The starting design is an antibody Fv that sits across the strands and loops of a Filamin-A-like target.

Target: MPVFHSDASKVSSKGLGLKKAHPGRQNNFTINASQAGGNILYVGVYGPKGPCDEVSIKHIGHYNYNVNYVIKERGEHCLIVKWGEEHIPGSPFKVTT

Starting design: VH: QVQLVQSGAEVKKPGSSVKVSCKASGGSLSLSEVSWVRQAPGQGLEWMGWILFIDGWTNYAQKFQGRVIITADESSNTAYMELNSLKSEDTAVYYCAKTLDFEGKIPRVTETISDGIWGQGTMVTVSS VL: DIVLTQTPLSLPVSLGDQASISCRSSQSYLYYDGDDELHWYLQKPGQSPKLLIYKASNRFSGVPDRFSGSGSGTDFTLKISRVEAEDLGVYFCSQDNYNGETTFGAGTKLELK

Here is the predicted structure of the unmutated complex.
């Protein structure tokens, strides 16, 4: 198995989807892990009635990612972003509608 | 198919700057990483840096830090590389290259590689 | 810094020969999915580099099956089973690293004897 050498504190995030989401529409943010070593990006979106399963992660190159997600209900959501087992800076994010 | 077309050859004096353009046709660069790579005459390939179009994030090779500026113009689907304080050693062909995705072979995850599609190159000659 | 060492730097051949080109990475590096992020390019005279093999062993679309890539970890090989005139040029390997950089090997010139 690969040995991951990484530092989640060096992961950057950007985009309105880290702060605000529109039900029924694509919500977007980007992750720059290019200086954070090698690991796996995990993204979870959790609403008032449970997890959201419409999350799309696209690797853009050099461990940079574009993330889209869709929520189905209004209300505050929790967006969890991890680099391996560790939260990135700002995670868990509070996302309002 | 995406094609990268670069600006024409340039002749520059030492101490000046050059700005090379790289325009994509046949597809958007918005979800791409664009790299700049140069090749001095008779030499190998030297990576200079990249930019993510979607958010403007850049990374530069240490050798060029402070002299290179890579930018993106989303409205014109064009990347730029500016190299300042030119020296004769900067005489080279400058290439742009973009990430390549393998959408047609889809598992759930798109395969992506850096530098999959290359522009034609721009010769920059620095001489007195 | 990651260093990619290609051998040989010059490989004289006759048409129809087998050819083998080595690329050694200074760092053993495996991504999560087990794929090696090592790629091969051919640069024909007067042209830009063209992708030939991606992720160590996968032929890019349109690349003839006389080309094969192998290896893992730090040691990688590109083989051409029967060299044709159109195969002449300079072969480069490349590898991404965990510092957001791309490194190229110095190149191997495949040329006629």
């Amino acid at each position: 198995m690969p040995v991951f050498h990484s530092d989640a504190s060096k992961v950057s995030s950007k985009g309105l989807g880290l702060k605000k989401a529109h039900p029924g529409r694509q919500n977007n943010f980007t992750i720059n892990a290019s200086q954070a070593g090698g690991n796996i990006l995990y993204v979870g979106v959790y609403g008032p009635k449970g997890p959201c399963d419409e999350v799309s992660i696209k690797h853009i190159g050099h461990y940079n990612y574009n993330v889209n997600y869709v929520i189905k209900e209004r209300g505050e959501h929790c967006l969890i972003v991890k680099w391996g087992e560790e939260h990135i800076p700002g995670s868990p994010f509070k996302v309002t509608t | 198919q995406v094609q990268l077309v670069q600006s024409g050859a340039e002749v520059k004096k030492p101490g000046s700057s050059v700005k090379v353009s790289c325009k994509a046709s046949g597809g958007s660069l918005s979800l791409s990483e664009v790299s700049w790579v140069r090749q001095a005459p008779g030499q190998g390939l030297e990576w200079m840096g990249w930019i993510l179009f979607i958010d403007g994030w850049t990374n530069y090779a240490q050798k060029f830090q402070g002299r290179v500026i890579i930018t993106a113009d989303e409205s014109s689907n064009t990347a730029y590389m500016e190299l300042n304080s030119l020296k004769s050693e900067d005489t080279a062909v400058y290439y742009c290259a973009k990430t390549l995705d393998f959408e047609g072979k889809i598992p759930r995850v798109t395969e992506t590689i850096s530098d999959g599609i290359w522009g034609q190159g721009t010769m920059v000659t620095v001489s007195s | 810094d990651i260093v990619l060492t290609q051998t040989p730097l010059s490989l004289p051949v006759s048409l129809g020969d087998q050819a083998s080109i080595s690329c050694r990475s200074s760092q053993s590096y495996l991504y999560y999915d087990g794929d090696d992020e090592l790629h091969w390019y051919l640069q024909k005279p007067g042209q830009s580099p063209k992708l030939l093999i991606y992720k160590a062993s996968n032929r890019f679309s349109g690349v003839p099956d006389r080309f094969s890539g192998s290896g893992s970890g730090t040691d990688f090989t590109l083989k051409i089973s029967r060299v044709e005139a159109e195969d002449l040029g300079v072969y480069f390997c490349s590898q991404d690293n965990y510092n957001g950089e791309t490194t190229f090997g110095a190149g191997t010139k495949l040329e006629l004897k």

Binder residues are tagged HC (heavy chain) or LC (light chain) and numbered sequentially along each chain; untagged residues are the target's. Every structure and binding effect here is computed, not measured.

HC E33, HC W50, LC D96 and LC T102 surround the target's loop residue H62. Along the strands, HC W57 rests on S12 and N32, and HC D101 forms a salt bridge with K58. Each mutant is built on the current lead, initially this design.

Q: Which is predicted to bind more strongly, HC E33->L with LC Y32->G, or the current lead?

A: The lead, by far. HC E33 hydrogen-bonds to H62 and LC Y32 leans on I40, while the mutant has no reliable placement. Leucine cannot supply that bond and glycine has no ring, so either substitution could be responsible.

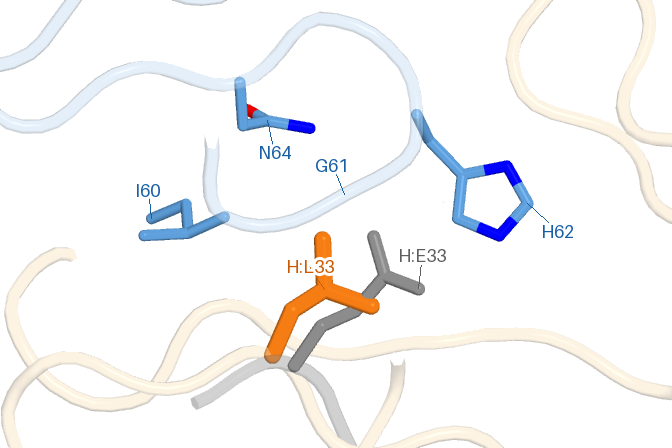
HC E33->L near target G61 and H62, with the old side chain gray, the new one orange and target residues blue. Each close-up shows one of several predicted models, with close polar atoms joined by dashes; some don't hold up in repeat predictions, and the text doesn't count them.

Q: In which direction does HC L31->W push predicted binding?

A: Downward. The leucine lies against N66, and with tryptophan the binding geometry becomes uncertain. The large ring may not fit beside this strand.

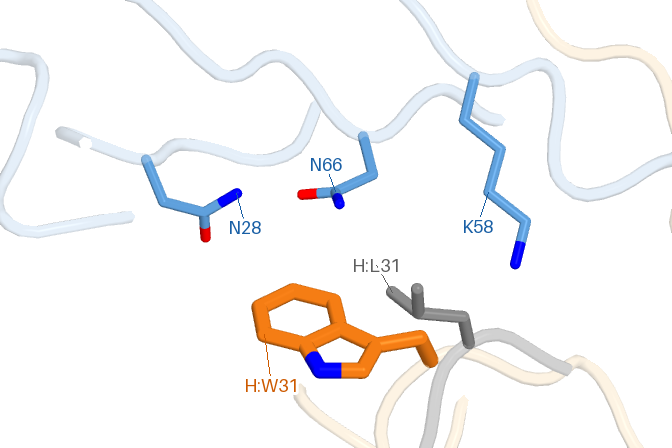
HC L31->W near target N28, K58 and N66.

Q: Does HC L31->K cost any predicted binding?

A: Yes, a great deal. Leucine's contact with N66 gives way to an unsettled complex. Lysine and tryptophan both reach farther than leucine, which suggests limited room, and charge may add a penalty.

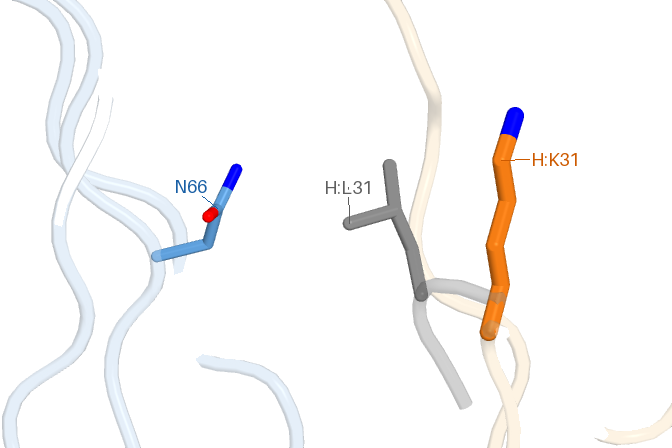
HC L31->K beside target N66.

Q: How does HC E33->Q with LC D96->N rank against the current lead?

A: The lead is predicted to bind more strongly. Both acids touch H62, and their neutral counterparts yield no convincing arrangement. The histidine may favor negative neighbors, though neither substitution is tested alone.

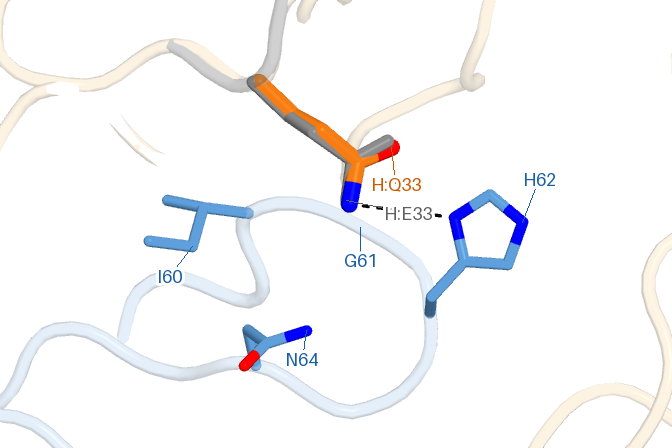
HC E33->Q near target I60, H62 and N64.

Q: Which way does LC N99->R move binding?

A: It stays about level in the prediction. The backbone hydrogen bond to Q35 disappears, and arginine only grazes S34 and Q35. A new contact between LC S28 and P2 may compensate.

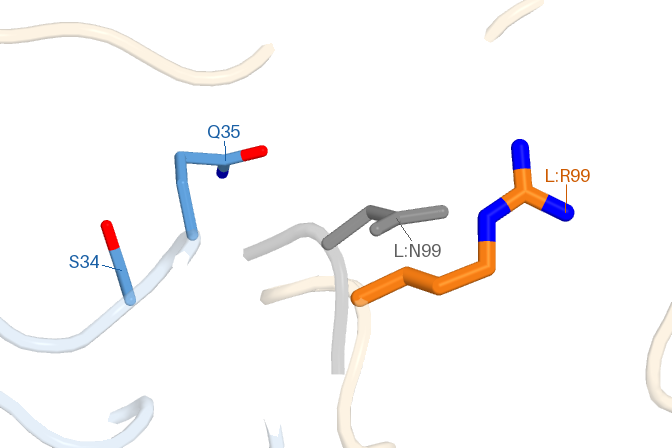
LC N99->R beside target S34 and Q35.

Q: Does HC G104->I with LC N99->P cost us anything?

A: No, predicted binding improves, and both carry forward. The binder shifts, and HC 104, previously without a steady partner, bonds backbone to backbone with I57 and touches H59. HC F102 pairs with the backbone of H59. LC P99 keeps the bond to Q35, while LC Y98 leaves G38 and Y63. The new strand pairing plausibly explains the gain, but either substitution could promote it.

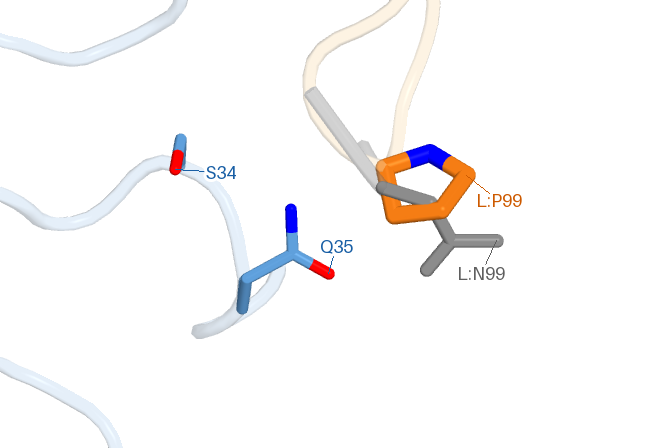
LC N99->P beside target S34 and Q35.

Q: Which should bind more strongly, HC E103->Q with LC Y32->K, or the current lead?

A: Neither; they look equivalent in the model. Glutamine keeps the hydrogen bond to S56 and adds one to the I57 backbone. Lysine gives up tyrosine's packing on G38, N39 and I40, although LC Y31 picks up G38. Gains and losses may cancel.

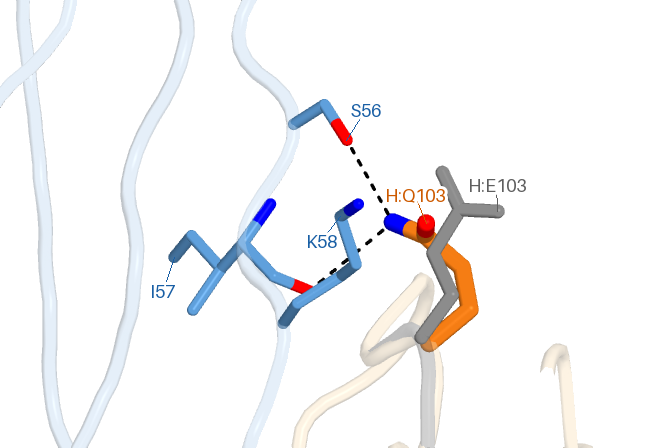
HC E103->Q along target S56, I57 and K58.

Q: Where does LC Y31->V with LC T102->G push predicted binding?

A: Sharply downward. In the lead, LC Y31 hydrogen-bonds to H59 and nestles against Y63, while LC T102 bonds to H62. Both hydroxyls vanish, which may explain why the mutant cannot be placed confidently.

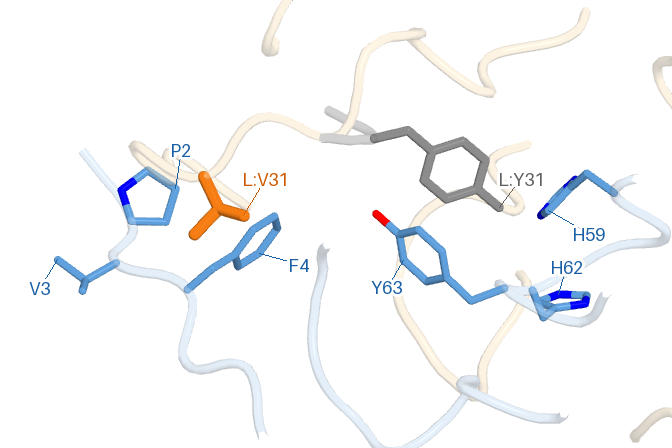
LC Y31->V, overlaid on the earlier design's pose, near target H59, H62 and Y63.

Q: Is there a price for HC I106->Q?

A: No, predicted binding holds, and the lead is unchanged. Glutamine contacts I57 as isoleucine does, so this spot seems to tolerate polarity. HC W57 loses S12 and LC P99 loses its bond to Q35, with little apparent effect.

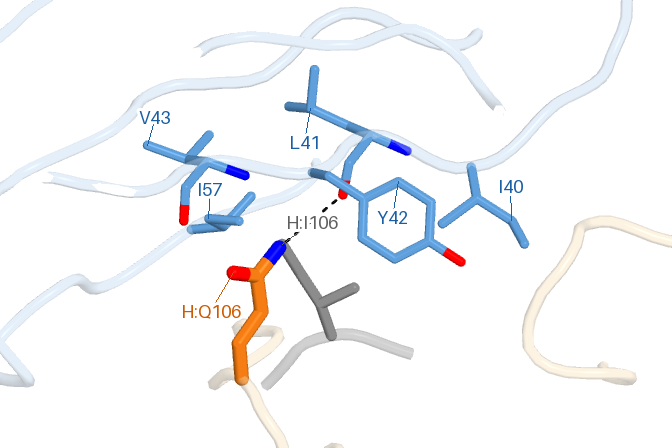
HC I106->Q near target Y42, V43 and I57.

Q: How does LC E37->Y rank against the current lead?

A: The mutant is predicted to bind far more strongly and becomes the lead. Glutamate has no lasting target contact, whereas tyrosine both presses against H59 and hydrogen-bonds to it. Its ring and hydroxyl seem well suited to reaching this histidine. LC Y98 also gains bonds to the backbones of Q35 and G37.

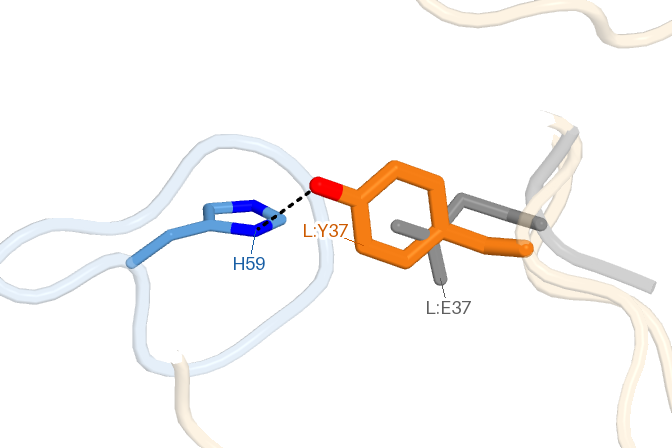
LC E37->Y beside target H59.

Q: In which direction does LC Y31->A with LC D96->H send predicted binding?

A: Steeply downward, leaving no dependable binding mode. Alanine removes the ring lying on H59 and Y63, and histidine replaces an acid touching H62. Either could unsettle the hold on this region.

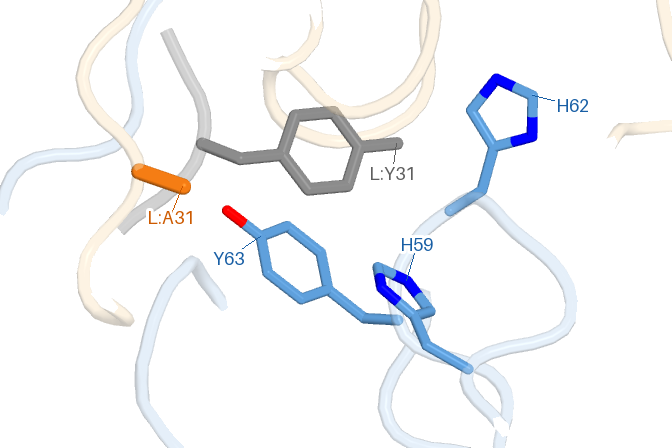
LC Y31->A near target H59, H62 and Y63.

Q: Does HC W50->A with HC D101->Y cost any binding?

A: Yes, the predicted loss is large, and the binder's position becomes unclear. HC W50 covers S34 and H62, and HC D101 meets K58 and I60. The pair may open a cavity at one site and crowd the other.

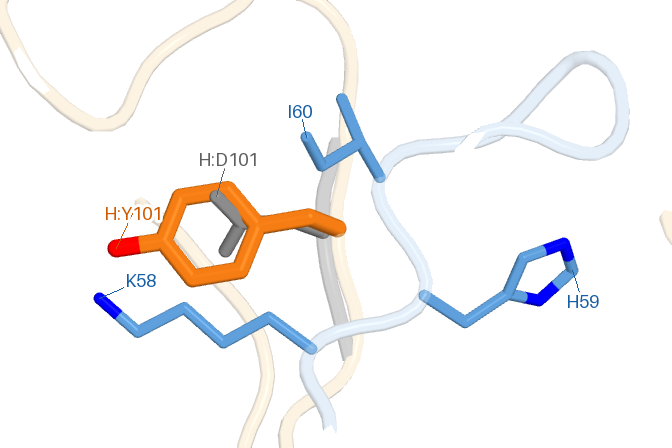
HC D101->Y near target K58, H59 and I60.

Q: Which comes out ahead, HC D55->N with HC P107->K, or the current lead?

A: The lead has stronger predicted binding. Asparagine still touches K14, and HC 107 has no consistent contact before or after. LC Y98 loses its bond to the Q35 backbone, but the local contacts do not explain the decline.

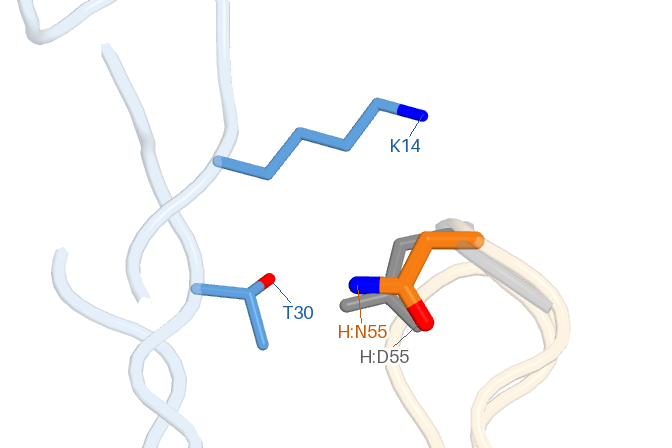
HC D55->N near target K14 and T30.

Q: Which way does HC L31->G with HC T99->D push predicted binding?

A: Upward, and both join the lead. Glycine only brushes N66, where leucine makes fuller contact, and HC 99 skims I60 both before and after. The gains appear elsewhere: HC E33 reaches I60, and HC D55 hydrogen-bonds to K14 and T30. Less bulk at HC 31 may let the chain settle, consistent with the tryptophan and lysine results, but the new aspartate could also contribute.

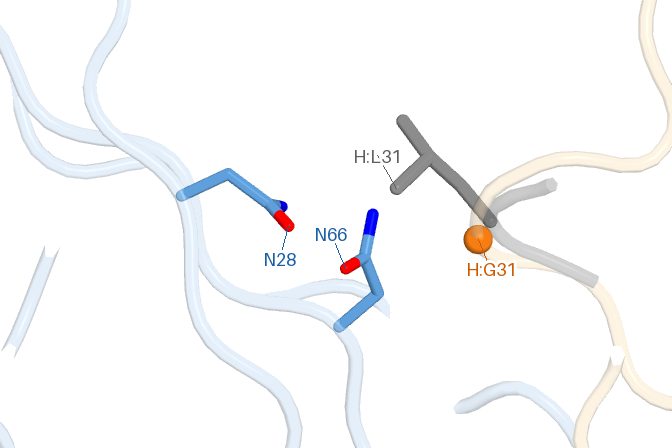
HC L31->G near target N28 and N66.

Q: Do we give anything up with HC D101->W and HC E103->M?

A: Yes, predicted binding falls heavily, with no trustworthy fit. Both acids contact K58, HC D101 through a salt bridge, and HC E103 also bonds to S56. Hydrophobic replacements probably suit this polar, charged patch poorly.

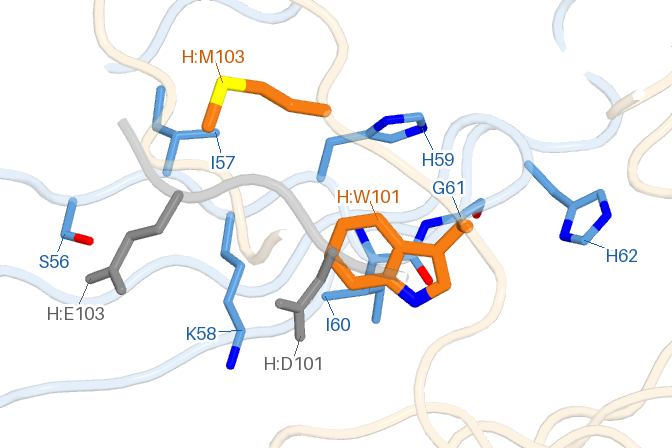
HC D101->W and HC E103->M, overlaid on the earlier design's pose, along target S56 to H62.

Q: How does HC P107->K with LC Y31->N compare with the current lead?

A: The lead is expected to bind more strongly. Lysine gains a backbone bond to D53, which proline hardly reaches, but sits near the similarly charged K72. Asparagine loses most of tyrosine's contact with H59 and Y63, and the HC D101 salt bridge breaks. Any of these drawbacks could outweigh the new bond.

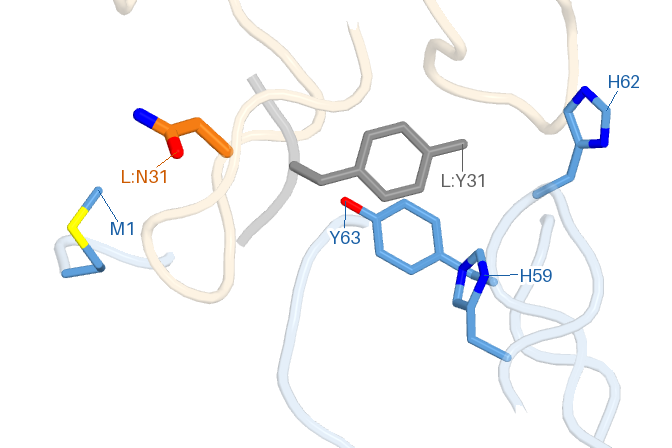
LC Y31->N near target H59, H62 and Y63.

Q: Where does HC W50->F with HC E103->S take predicted binding?

A: Far downward. Phenylalanine retains H62 but loses tryptophan's reach to S34 and N64. Serine still touches K58 but drops the bond to S56, and HC D55 loses its bonds to K14 and T30. Side-chain reach may matter at either substituted site.

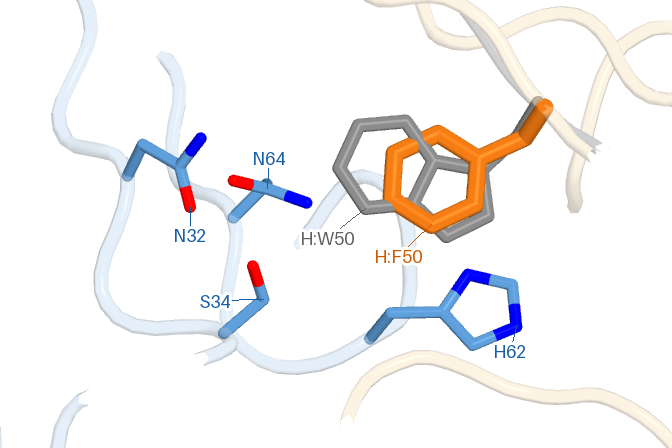
HC W50->F near target S34, H62 and N64.

Q: Does HC I106->W with LC Y98->L cost us anything?

A: No, predicted binding is about the same, and the lead stays. Tryptophan lets go of V55 and I57, while leucine trades F4, Q35 and G37 for Y63. LC Y32 picks up F4 and LC P99 regains its bond to Q35, perhaps making up the difference.

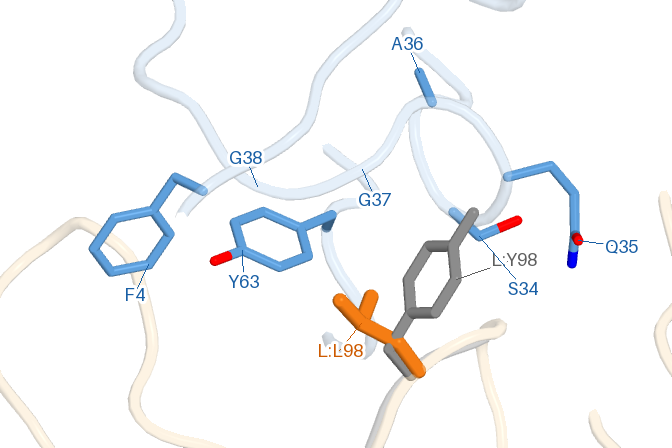
LC Y98->L near target F4, Q35, G37 and Y63.

The best design overall carries HC L31->G, HC T99->D, HC G104->I, LC E37->Y and LC N99->P. It is predicted to bind far better than the start, with a confidently modelled interface.

Final design: VH: QVQLVQSGAEVKKPGSSVKVSCKASGGSLSGSEVSWVRQAPGQGLEWMGWILFIDGWTNYAQKFQGRVIITADESSNTAYMELNSLKSEDTAVYYCAKDLDFEIKIPRVTETISDGIWGQGTMVTVSS VL: DIVLTQTPLSLPVSLGDQASISCRSSQSYLYYDGDDYLHWYLQKPGQSPKLLIYKASNRFSGVPDRFSGSGSGTDFTLKISRVEAEDLGVYFCSQDNYPGETTFGAGTKLELK

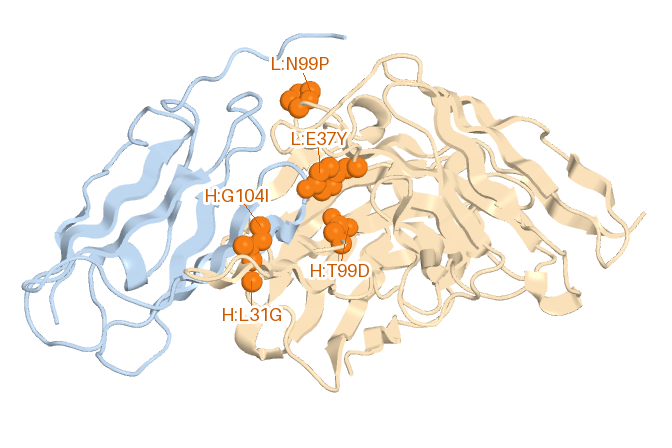
The whole final complex, with the target pale blue, the binder pale orange and side chains that differ from the start as orange spheres.

The predictions favor a binder that follows the target strand from V55 to G61 and encloses H62. Backbone pairing comes from HC F102, HC I104 and HC I106, with an acid at HC 101 facing K58 and a long polar side chain at HC 103 reaching S56. H59 suits tyrosines at LC 31 and LC 37, the latter being the only gain isolated by a single substitution. Around H62, the favored set is acids at HC 33 and LC 96, tryptophan at HC 50 and threonine at LC 102, though that evidence comes from paired substitutions. HC D55 and HC W57 extend the interface over K14 and T30.

The predictions argue against long or bulky residues at HC 31, shrinking HC W50 or LC Y31, and putting aromatics at HC 101. HC 106, LC 98 and LC 99 appear to leave more room for variation.